Reading a minibinder's interface with a DUF2750 protein

The target is a DUF2750 domain-containing protein from Flavobacteriales, possibly a single domain of it: MEQQGSDIIENRYKKFIKTVCKTDIVYALQNRDGFATSASVQYDDEHDRPVGVLCFWAESGRAKSCTINHWANYQLTQIPLTDFIENWGVGMENDGILAGIAFDQNMFGYEAKPLDLILDLVAEIKATNKTLPLQKFENIADLEKQAKEANG

The starting design is a 70-residue minibinder: MLSPSEEEKLELIKAMKEIIFRKPKNPREREVQAEEYAALKREFKRKFGQEEAEKLIQEFQREYAERQEQ

Computed backbone of the complex, before any changes:
């Protein structure tokens, strides 16, 4: 959260949270070699090397604009919100990877710790009384509890 | 006027600033930028301490975000 930059980048992140919780869709870019990634200039791992970043968008148009130059050989793909939370978020946490949110054509965006991202999504789900059909957790409260415990 | 240590500090700050404001054209250039910046962050921490390094890095991140607004 700290060192993320201006209110503009935080507002992009907040808009991502609200949008994906409304649409149930997270966009990513994929090719034969994998998903679109970046490297963090902000966060370093325990070996003082840049942390890896997996990139996601709330809107297909923003994601597609990044295929013009930076991720030219990538194609748009959709990730259901339930899958994003239960598999992608948990997987990124286990792999020590950050979620890059709403990166623009300058490769600038919000870099979220996966457990913080999950908890922010859970908070929005609860605030909007949304029902999310979880498959790996008993309910949203169980997910929240486990995410908080893992986040320390 | 400046001591050798102060001159070294300013030179390192300048180098770090030049790297973080570099505009990568693709993910490979971002990777190179991030690695170069990480190396300079390590050097700054080693020479001038963790707390001062964190303050400088936070200031650079804030300034970078402001430039994107323009």
């Amino acid at each position: 959260m700290e060192q993320q930059g201006s209110d503009i980048i935080e507002n992009r992140y907040k808009k991502f949270i609200k949008t994906v919780c409304k649409t149930d869709i997270v966009y990513a870019l994929q090719n034969r070699d994998g998903f679109a990634t970046s490297a963090s200039v902000q966060y370093d791992d325990e070996h003082d090397r840049p942390v890896g970043v997996l990139c996601f968008w709330a809107e297909s148009g923003r994601a597609k604009s990044c295929t013009i130059n930076h991720w030219a050989n990538y194609q748009l793909t959709q990730i259901p919100l339930t899958d994003f939370i239960e598999n992608w978020g948990v997987g990124m946490e286990n792999d020590g990877i950050l979620a890059g949110i709403a990166f623009d054509q300058n490769m600038f965006g919000y870099e979220a710790k996966p457990l913080d991202l999950i908890l922010d999504l859970v908070a929005e789900i609860k605030a909007t009384n949304k029902t999310l059909p979880l498959q790996k957790f008993e309910n949203i409260a169980d997910l929240e509890k486990q995410a908080k415990e893992a986040n320390g | 006027m400046l001591s050798p240590s102060e001159e070294e500090k300013l030179e390192l700050i300048k180098a770090m600033k030049e790297i973080i404001f570099r505009k990568p054209k693709n993910p490979r250039e971002r990777e190179v930028q991030a690695e170069e910046y990480a190396a300079l962050k390590r050097e700054f921490k080693r020479k001038f301490g963790q707390e001062e390094a964190e303050k400088l890095i936070q200031e650079f991140q804030r300034e970078y975000a402001e430039r994107q607004e323009q």

The binder's second helix lies along a target strand and loop running from Ser38 to Pro50, where greasy Val41 and Pro50 sit near charged Asp44, Asp48 and Arg49. The start of that helix meets the target's His70 and Met107, while the third helix reaches the target's Ile8 and Phe108. All the structures and binding outcomes here come from a model, and none has been measured. Each mutant is built on, and compared with, the best design so far, called the working design.

What does Q68N do? Gln68, in the binder's third helix, rests against the target's Phe108. The mutation is predicted to be advantageous and enters the working design. Asn68 keeps that contact, while the binder's Tyr64 gains the target's Val41, and the binder's Glu69 reaches the target's Phe108 and Ile9 backbone. The shorter amide may let its neighbours settle closer.

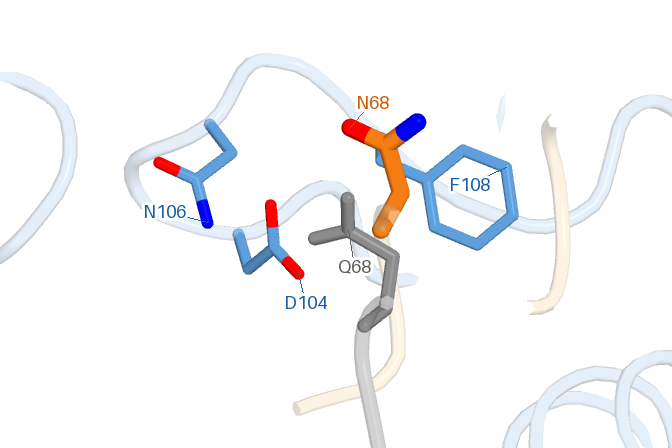
Q68N near the target's Asp104, Asn106 and Phe108, with the old side chain gray, the new one orange and target residues blue. The close-ups each come from a single predicted structure, whose polar contacts are dashed; the text goes by what most predictions agree on, which may be fewer bonds.

How do Q61R and Y64K fare together? In the third helix, Gln61 hydrogen-bonds to the target's Val41 backbone and touches Gln42, while Tyr64 lies against the target's Val41 and Phe108. This mutant underperforms badly in silico. Arg61 only grazes the target's Gln42, and Lys64 finds no lasting partner. Losing a ring from a greasy patch could be costly, though either mutation may be responsible.

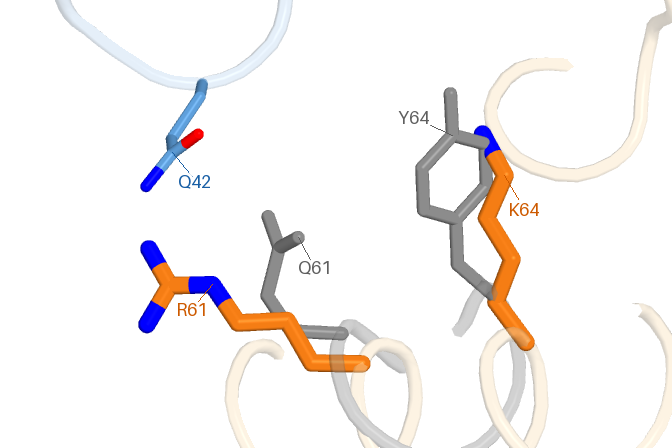
Q61R and Y64K with the target's Gln42, the old binder laid onto the new pose.

What about Q61R alone, replacing the amide that bonds to the target's Val41 backbone? It is predicted to be harmful, though less so than the pair. Arg61 bonds to the target's Gln42 backbone instead and leans on Tyr43. Glutamine seems the better length for this spot, and the comparison suggests that Y64K added to the earlier loss.

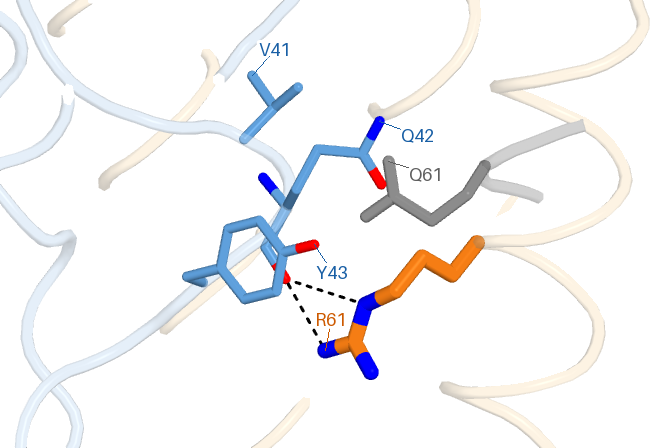
Q61R beside the target's Val41, Gln42 and Tyr43.

What happens with P27E? Pro27 begins the second helix, nestled against the target's His70, Trp71 and Met107. The mutation is predicted to be severely damaging, and the model cannot place the binder with confidence. A compact, nonpolar ring probably suits these partners better than a carboxylate, which is costly to shield from water.

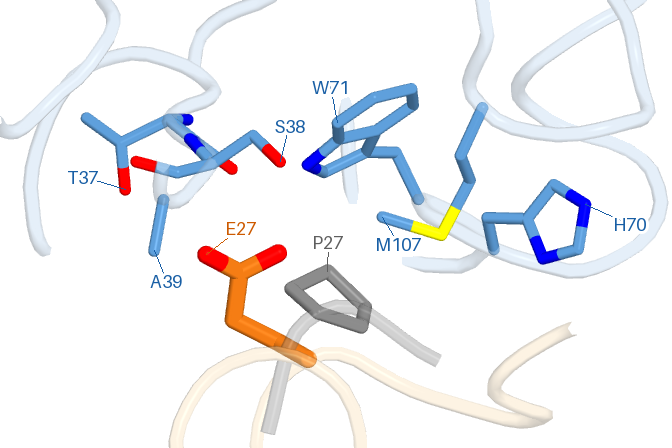
P27E laid onto the earlier design's pose, near the target's His70, Trp71 and Met107.

How does K23E play out, given that this loop lysine just brushes the target's Asn106? The mutant falls far behind in silico, with no reliable binding arrangement. So faint a contact does not explain the result, although extra negative charge may be unwelcome on a site already rich in acids.

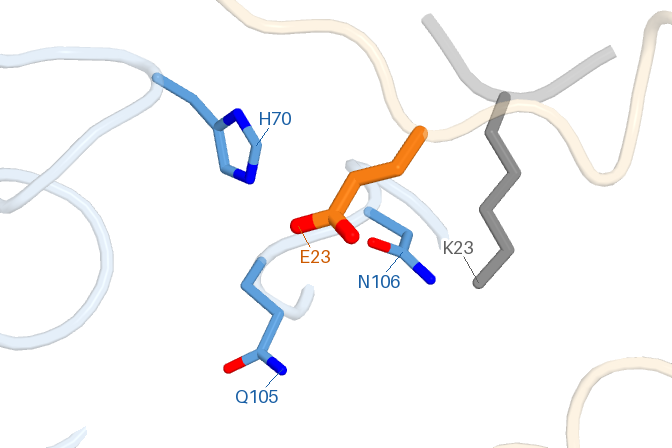
K23E near the target's His70, Gln105 and Asn106.

What comes of E69W? Near the binder's tail, Glu69 touches the target's Gly5, Ile8, Ile9 and Phe108 and bonds to the Ile9 backbone. Tryptophan is predicted to be harmful. It keeps the packing and adds the target's Arg12, but the hydrogen bond goes, and the binder's Arg30 slips off the target's Ala39. Covering more surface apparently does not ensure a better fit.

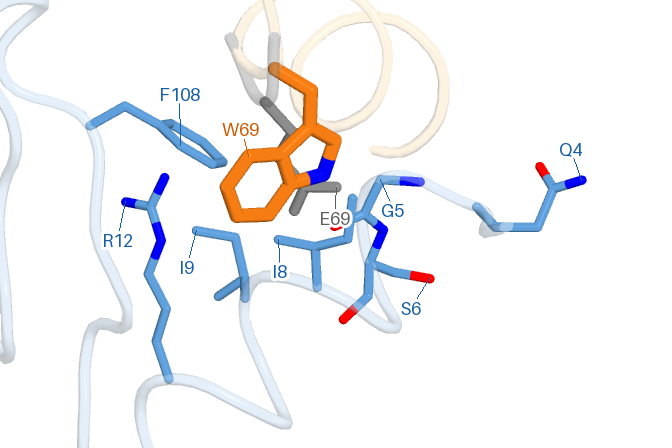
E69W among the target's Gly5, Ile8, Ile9, Arg12 and Phe108.

What follows from pairing E31D with Q61E? Glu31, in the second helix, skims the target's Ala39, and Gln61 bonds to the target's Val41 backbone. The pair is predicted to be very damaging, leaving the binder's placement uncertain. Glutamate cannot donate a hydrogen bond as glutamine can, which offers one explanation, but neither mutation is tested alone.

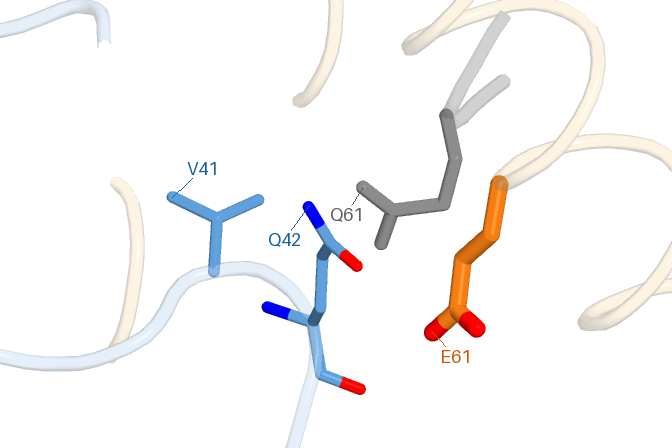
Q61E beside the target's Val41 and Gln42.

How is A34N received? Ala34, midway along the second helix, fits against the target's Ala39 and Pro50. The mutant underperforms heavily in silico and yields no trustworthy pose. A methyl group lets a helix approach closely, and a larger, polar amide probably crowds this spot.

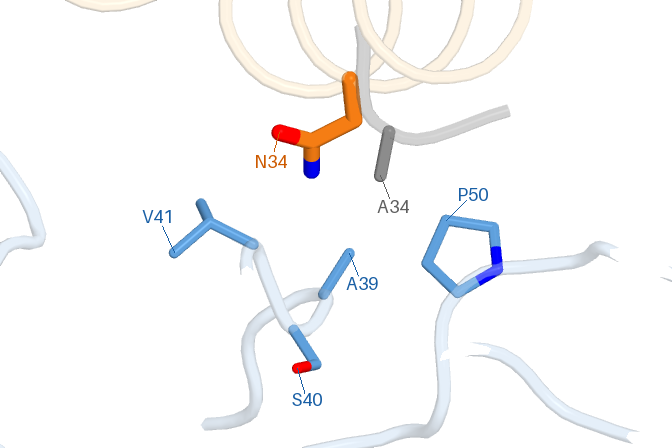
A34N near the target's Ala39, Ser40, Val41 and Pro50.

And E35K, one position along? Glu35 forms a salt bridge with the target's Arg49 and rests on Pro50. The charge reversal is predicted to be harmless but brings no gain, so Glu35 stays. Lys35 loses the bridge and retains the packing, suggesting that the side chain's carbon stem matters more than its charged tip.

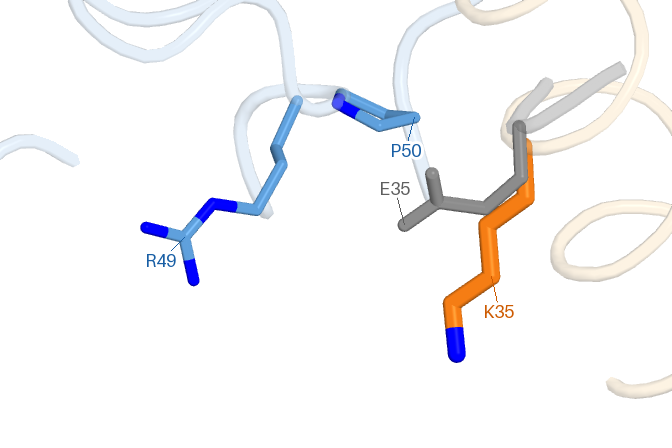
E35K beside the target's Arg49 and Pro50.

What is the effect of Y64I, where the binder's tyrosine spans the target's Val41 and Phe108? It is predicted to be highly damaging. Ile64 reaches only Phe108, and the binder's Gln33 also loses the target's Val41. Being hydrophobic seems insufficient here, since a short, branched side chain lacks the ring's reach.

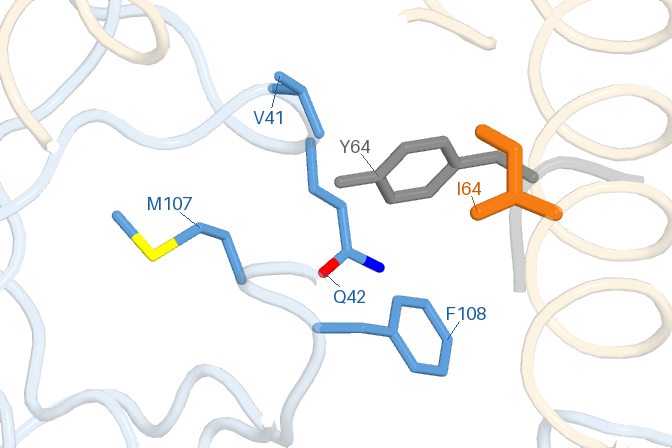
Y64I near the target's Val41, Gln42, Met107 and Phe108.

How about Y37F? Tyr37, in the second helix, makes only light contact with the target's Val41. Removing its hydroxyl is predicted to be very harmful. Phe37 sits more firmly on that valine, but the binder shifts, gaining some contacts while its Lys25 and Arg30 lose hydrogen bonds to the target's His70 and Met107. The rearrangement may be the cost, though the contacts do not reveal why the hydroxyl matters.

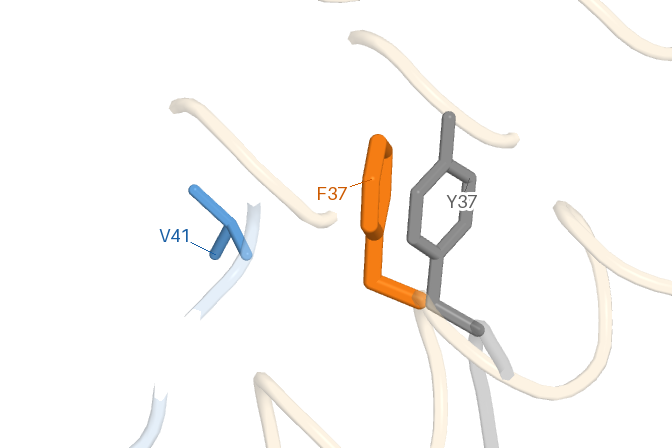
Y37F next to the target's Val41.

What do E66R and N68R do together? In the third helix, Glu66 grazes the target's Gly5, and Asn68 lies on the target's Phe108. The mutant underperforms by a wide margin in silico. Both arginines merely skim the target's N-terminal region, position 68 leaves Phe108, and the binder's Glu69 loses the target's Ile8 and its Ile9 hydrogen bond. The helix end seems to loosen, but the blame cannot be divided.

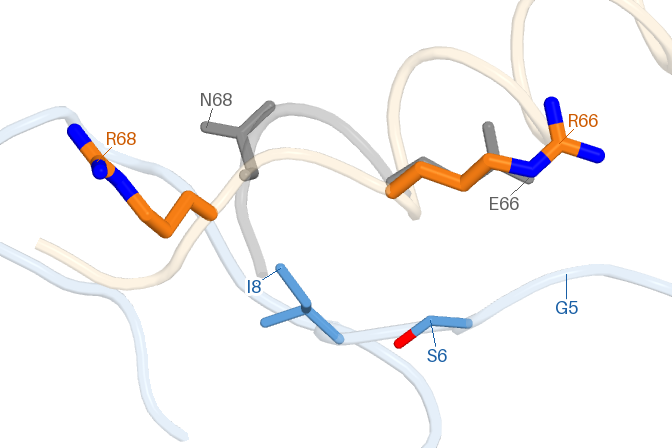
E66R and N68R near the target's Gly5, Ser6 and Ile8, the old binder laid onto the new pose.

Where do E31Y and A38N lead? Both lie in the second helix, Glu31 brushing the target's Ala39 and Ala38 touching the target's Pro50. This mutant outperforms the working design in silico, and both mutations are carried forward. Tyr31 covers the target's Ala39 and Pro50, while Asn38 meets the target's Val41 and hydrogen-bonds to its Asp44 and Ser40 backbone. The binder shifts too: its Ile20 gains the target's Val41, its Pro24 takes over the bond to the target's His70, and its Pro27 leaves the target's Trp71 and Met107. A ring on nonpolar surface and an amide among polar groups both make chemical sense, but neither can claim the gain alone.

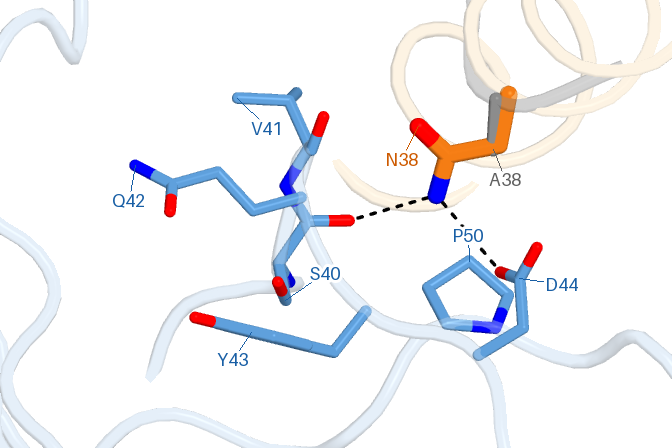
A38N near the target's Ser40, Val41, Asp44 and Pro50, the old binder laid onto the new pose.

What results from I20L with R30L? Ile20, in the first helix, touches the target's Val41. Arg30, in the second, hydrogen-bonds to the target's Ser38 and the backbones of Ala39 and Met107. The combination is predicted to be severely harmful, and no convincing pose emerges. Leucine cannot reproduce arginine's bonds, making R30L the likelier cause, although I20L may contribute.

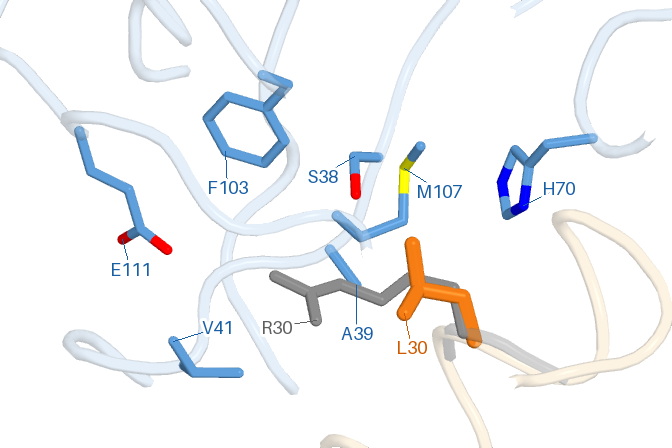
R30L laid onto the earlier design's pose, near the target's Ser38, Ala39, Met107 and Glu111.

How do I20Y and Y64L compare? Ile20 rests on the target's Val41, while Tyr64 now lies against the target's Ile8, Ile9 and Phe108 and bonds to Asp104. The pair is predicted to be damaging. Tyr20 only grazes the target's Phe108, and Leu64 keeps just that partner, though the binder's Asn68 picks up the target's Asp104. This fits a preference for tyrosine at 64 without isolating it.

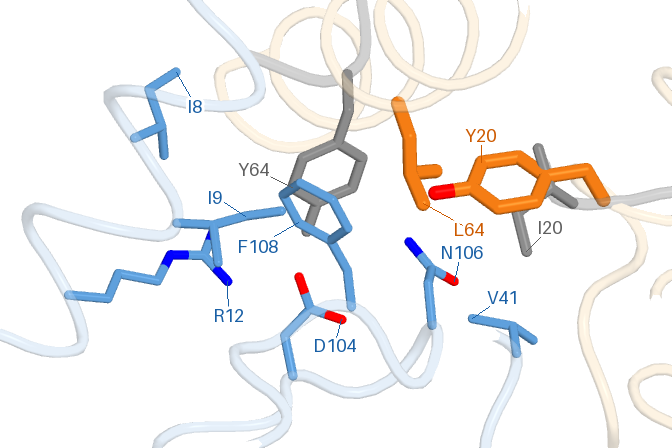
Y64L and I20Y near the target's Ile8, Ile9, Val41, Asp104 and Phe108.

What does R42E do? Arg42, in the second helix, forms a salt bridge with the target's Asp44 and touches Asp48. The mutant underperforms sharply in silico, with no dependable placement. A glutamate facing these acids probably turns attraction into repulsion.

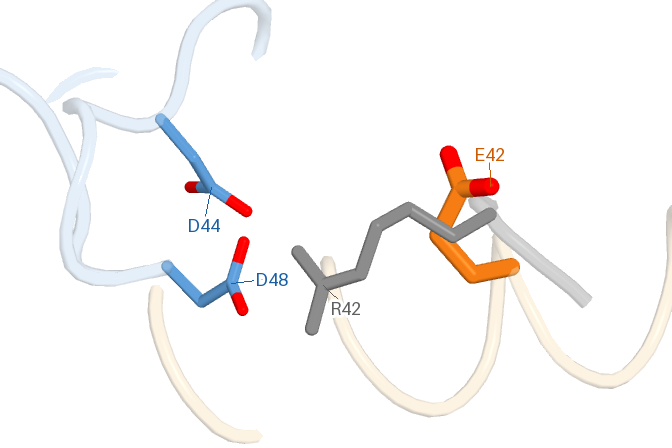
R42E beside the target's Asp44 and Asp48.

What about I19V, at a first-helix position with no persistent target contact? It is predicted to be tolerated, with no advantage, so Ile19 remains. Val19 also stays clear of the target, which likely explains the indifference.

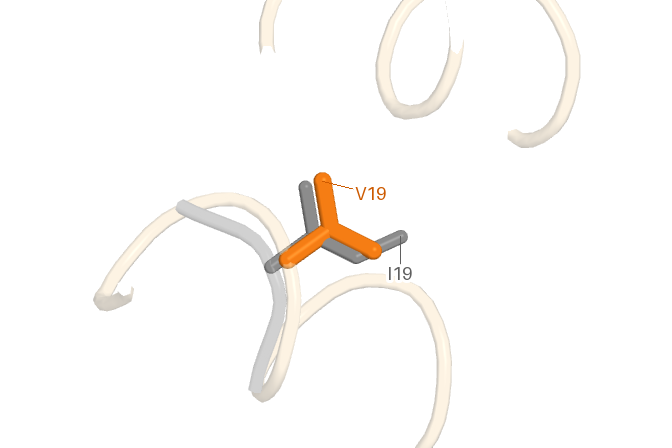
I19V, with no target residue close enough to be drawn.

How does E69D fare, now that the binder's Glu69 has no stable partner? It is predicted to be harmless, leaving the working design unchanged. Asp69 just brushes the target's Ile8, so side-chain length seems to matter little in this pose.

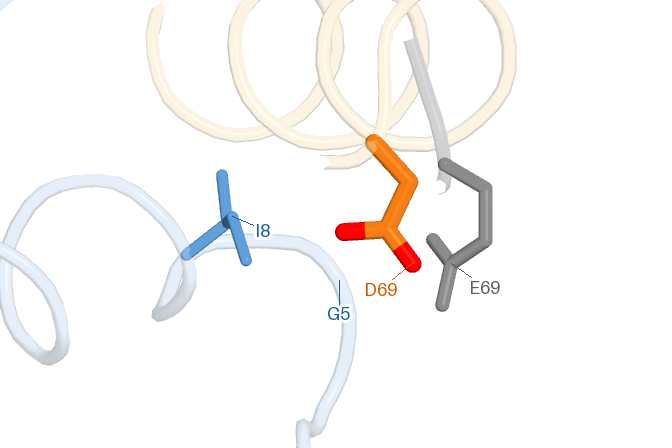
E69D near the target's Gly5 and Ile8.

The best design overall carries Q68N, E31Y and A38N. It far outperforms the start in silico, with a confidently predicted interface: MLSPSEEEKLELIKAMKEIIFRKPKNPRERYVQAEEYNALKREFKRKFGQEEAEKLIQEFQREYAERNEQ

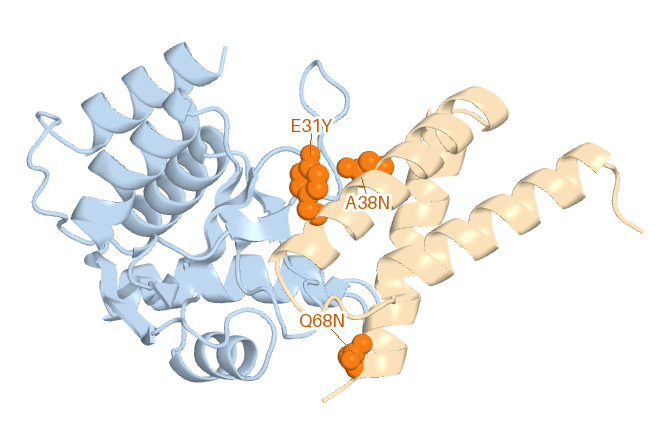
The final complex, with the target pale blue, the binder pale orange and the side chains changed from the start as orange spheres.

For this target, the predictions favor a closely seated second helix. That means small Ala34 against the target's Ala39 and Pro50, Pro27 by its His70, Tyr37 by its Val41 and positive Arg42 facing its Asp44 and Asp48. Paired mutations also support a hydrogen-bonding arginine at binder position 30, and a ring at 31 together with an amide at 38. In the third helix, the predictions favor tyrosine at 64 over the target's Ile8, Ile9 and Phe108, glutamine at 61 and asparagine at 68.

The mutations to avoid are glutamate at binder positions 23, 27 and 42, polar bulk at 34, loss of the ring at 64 or the hydroxyl at 37, arginine at 61 and tryptophan at 69. Positions 19 and 35 appear more forgiving, as does a shorter acid at 69.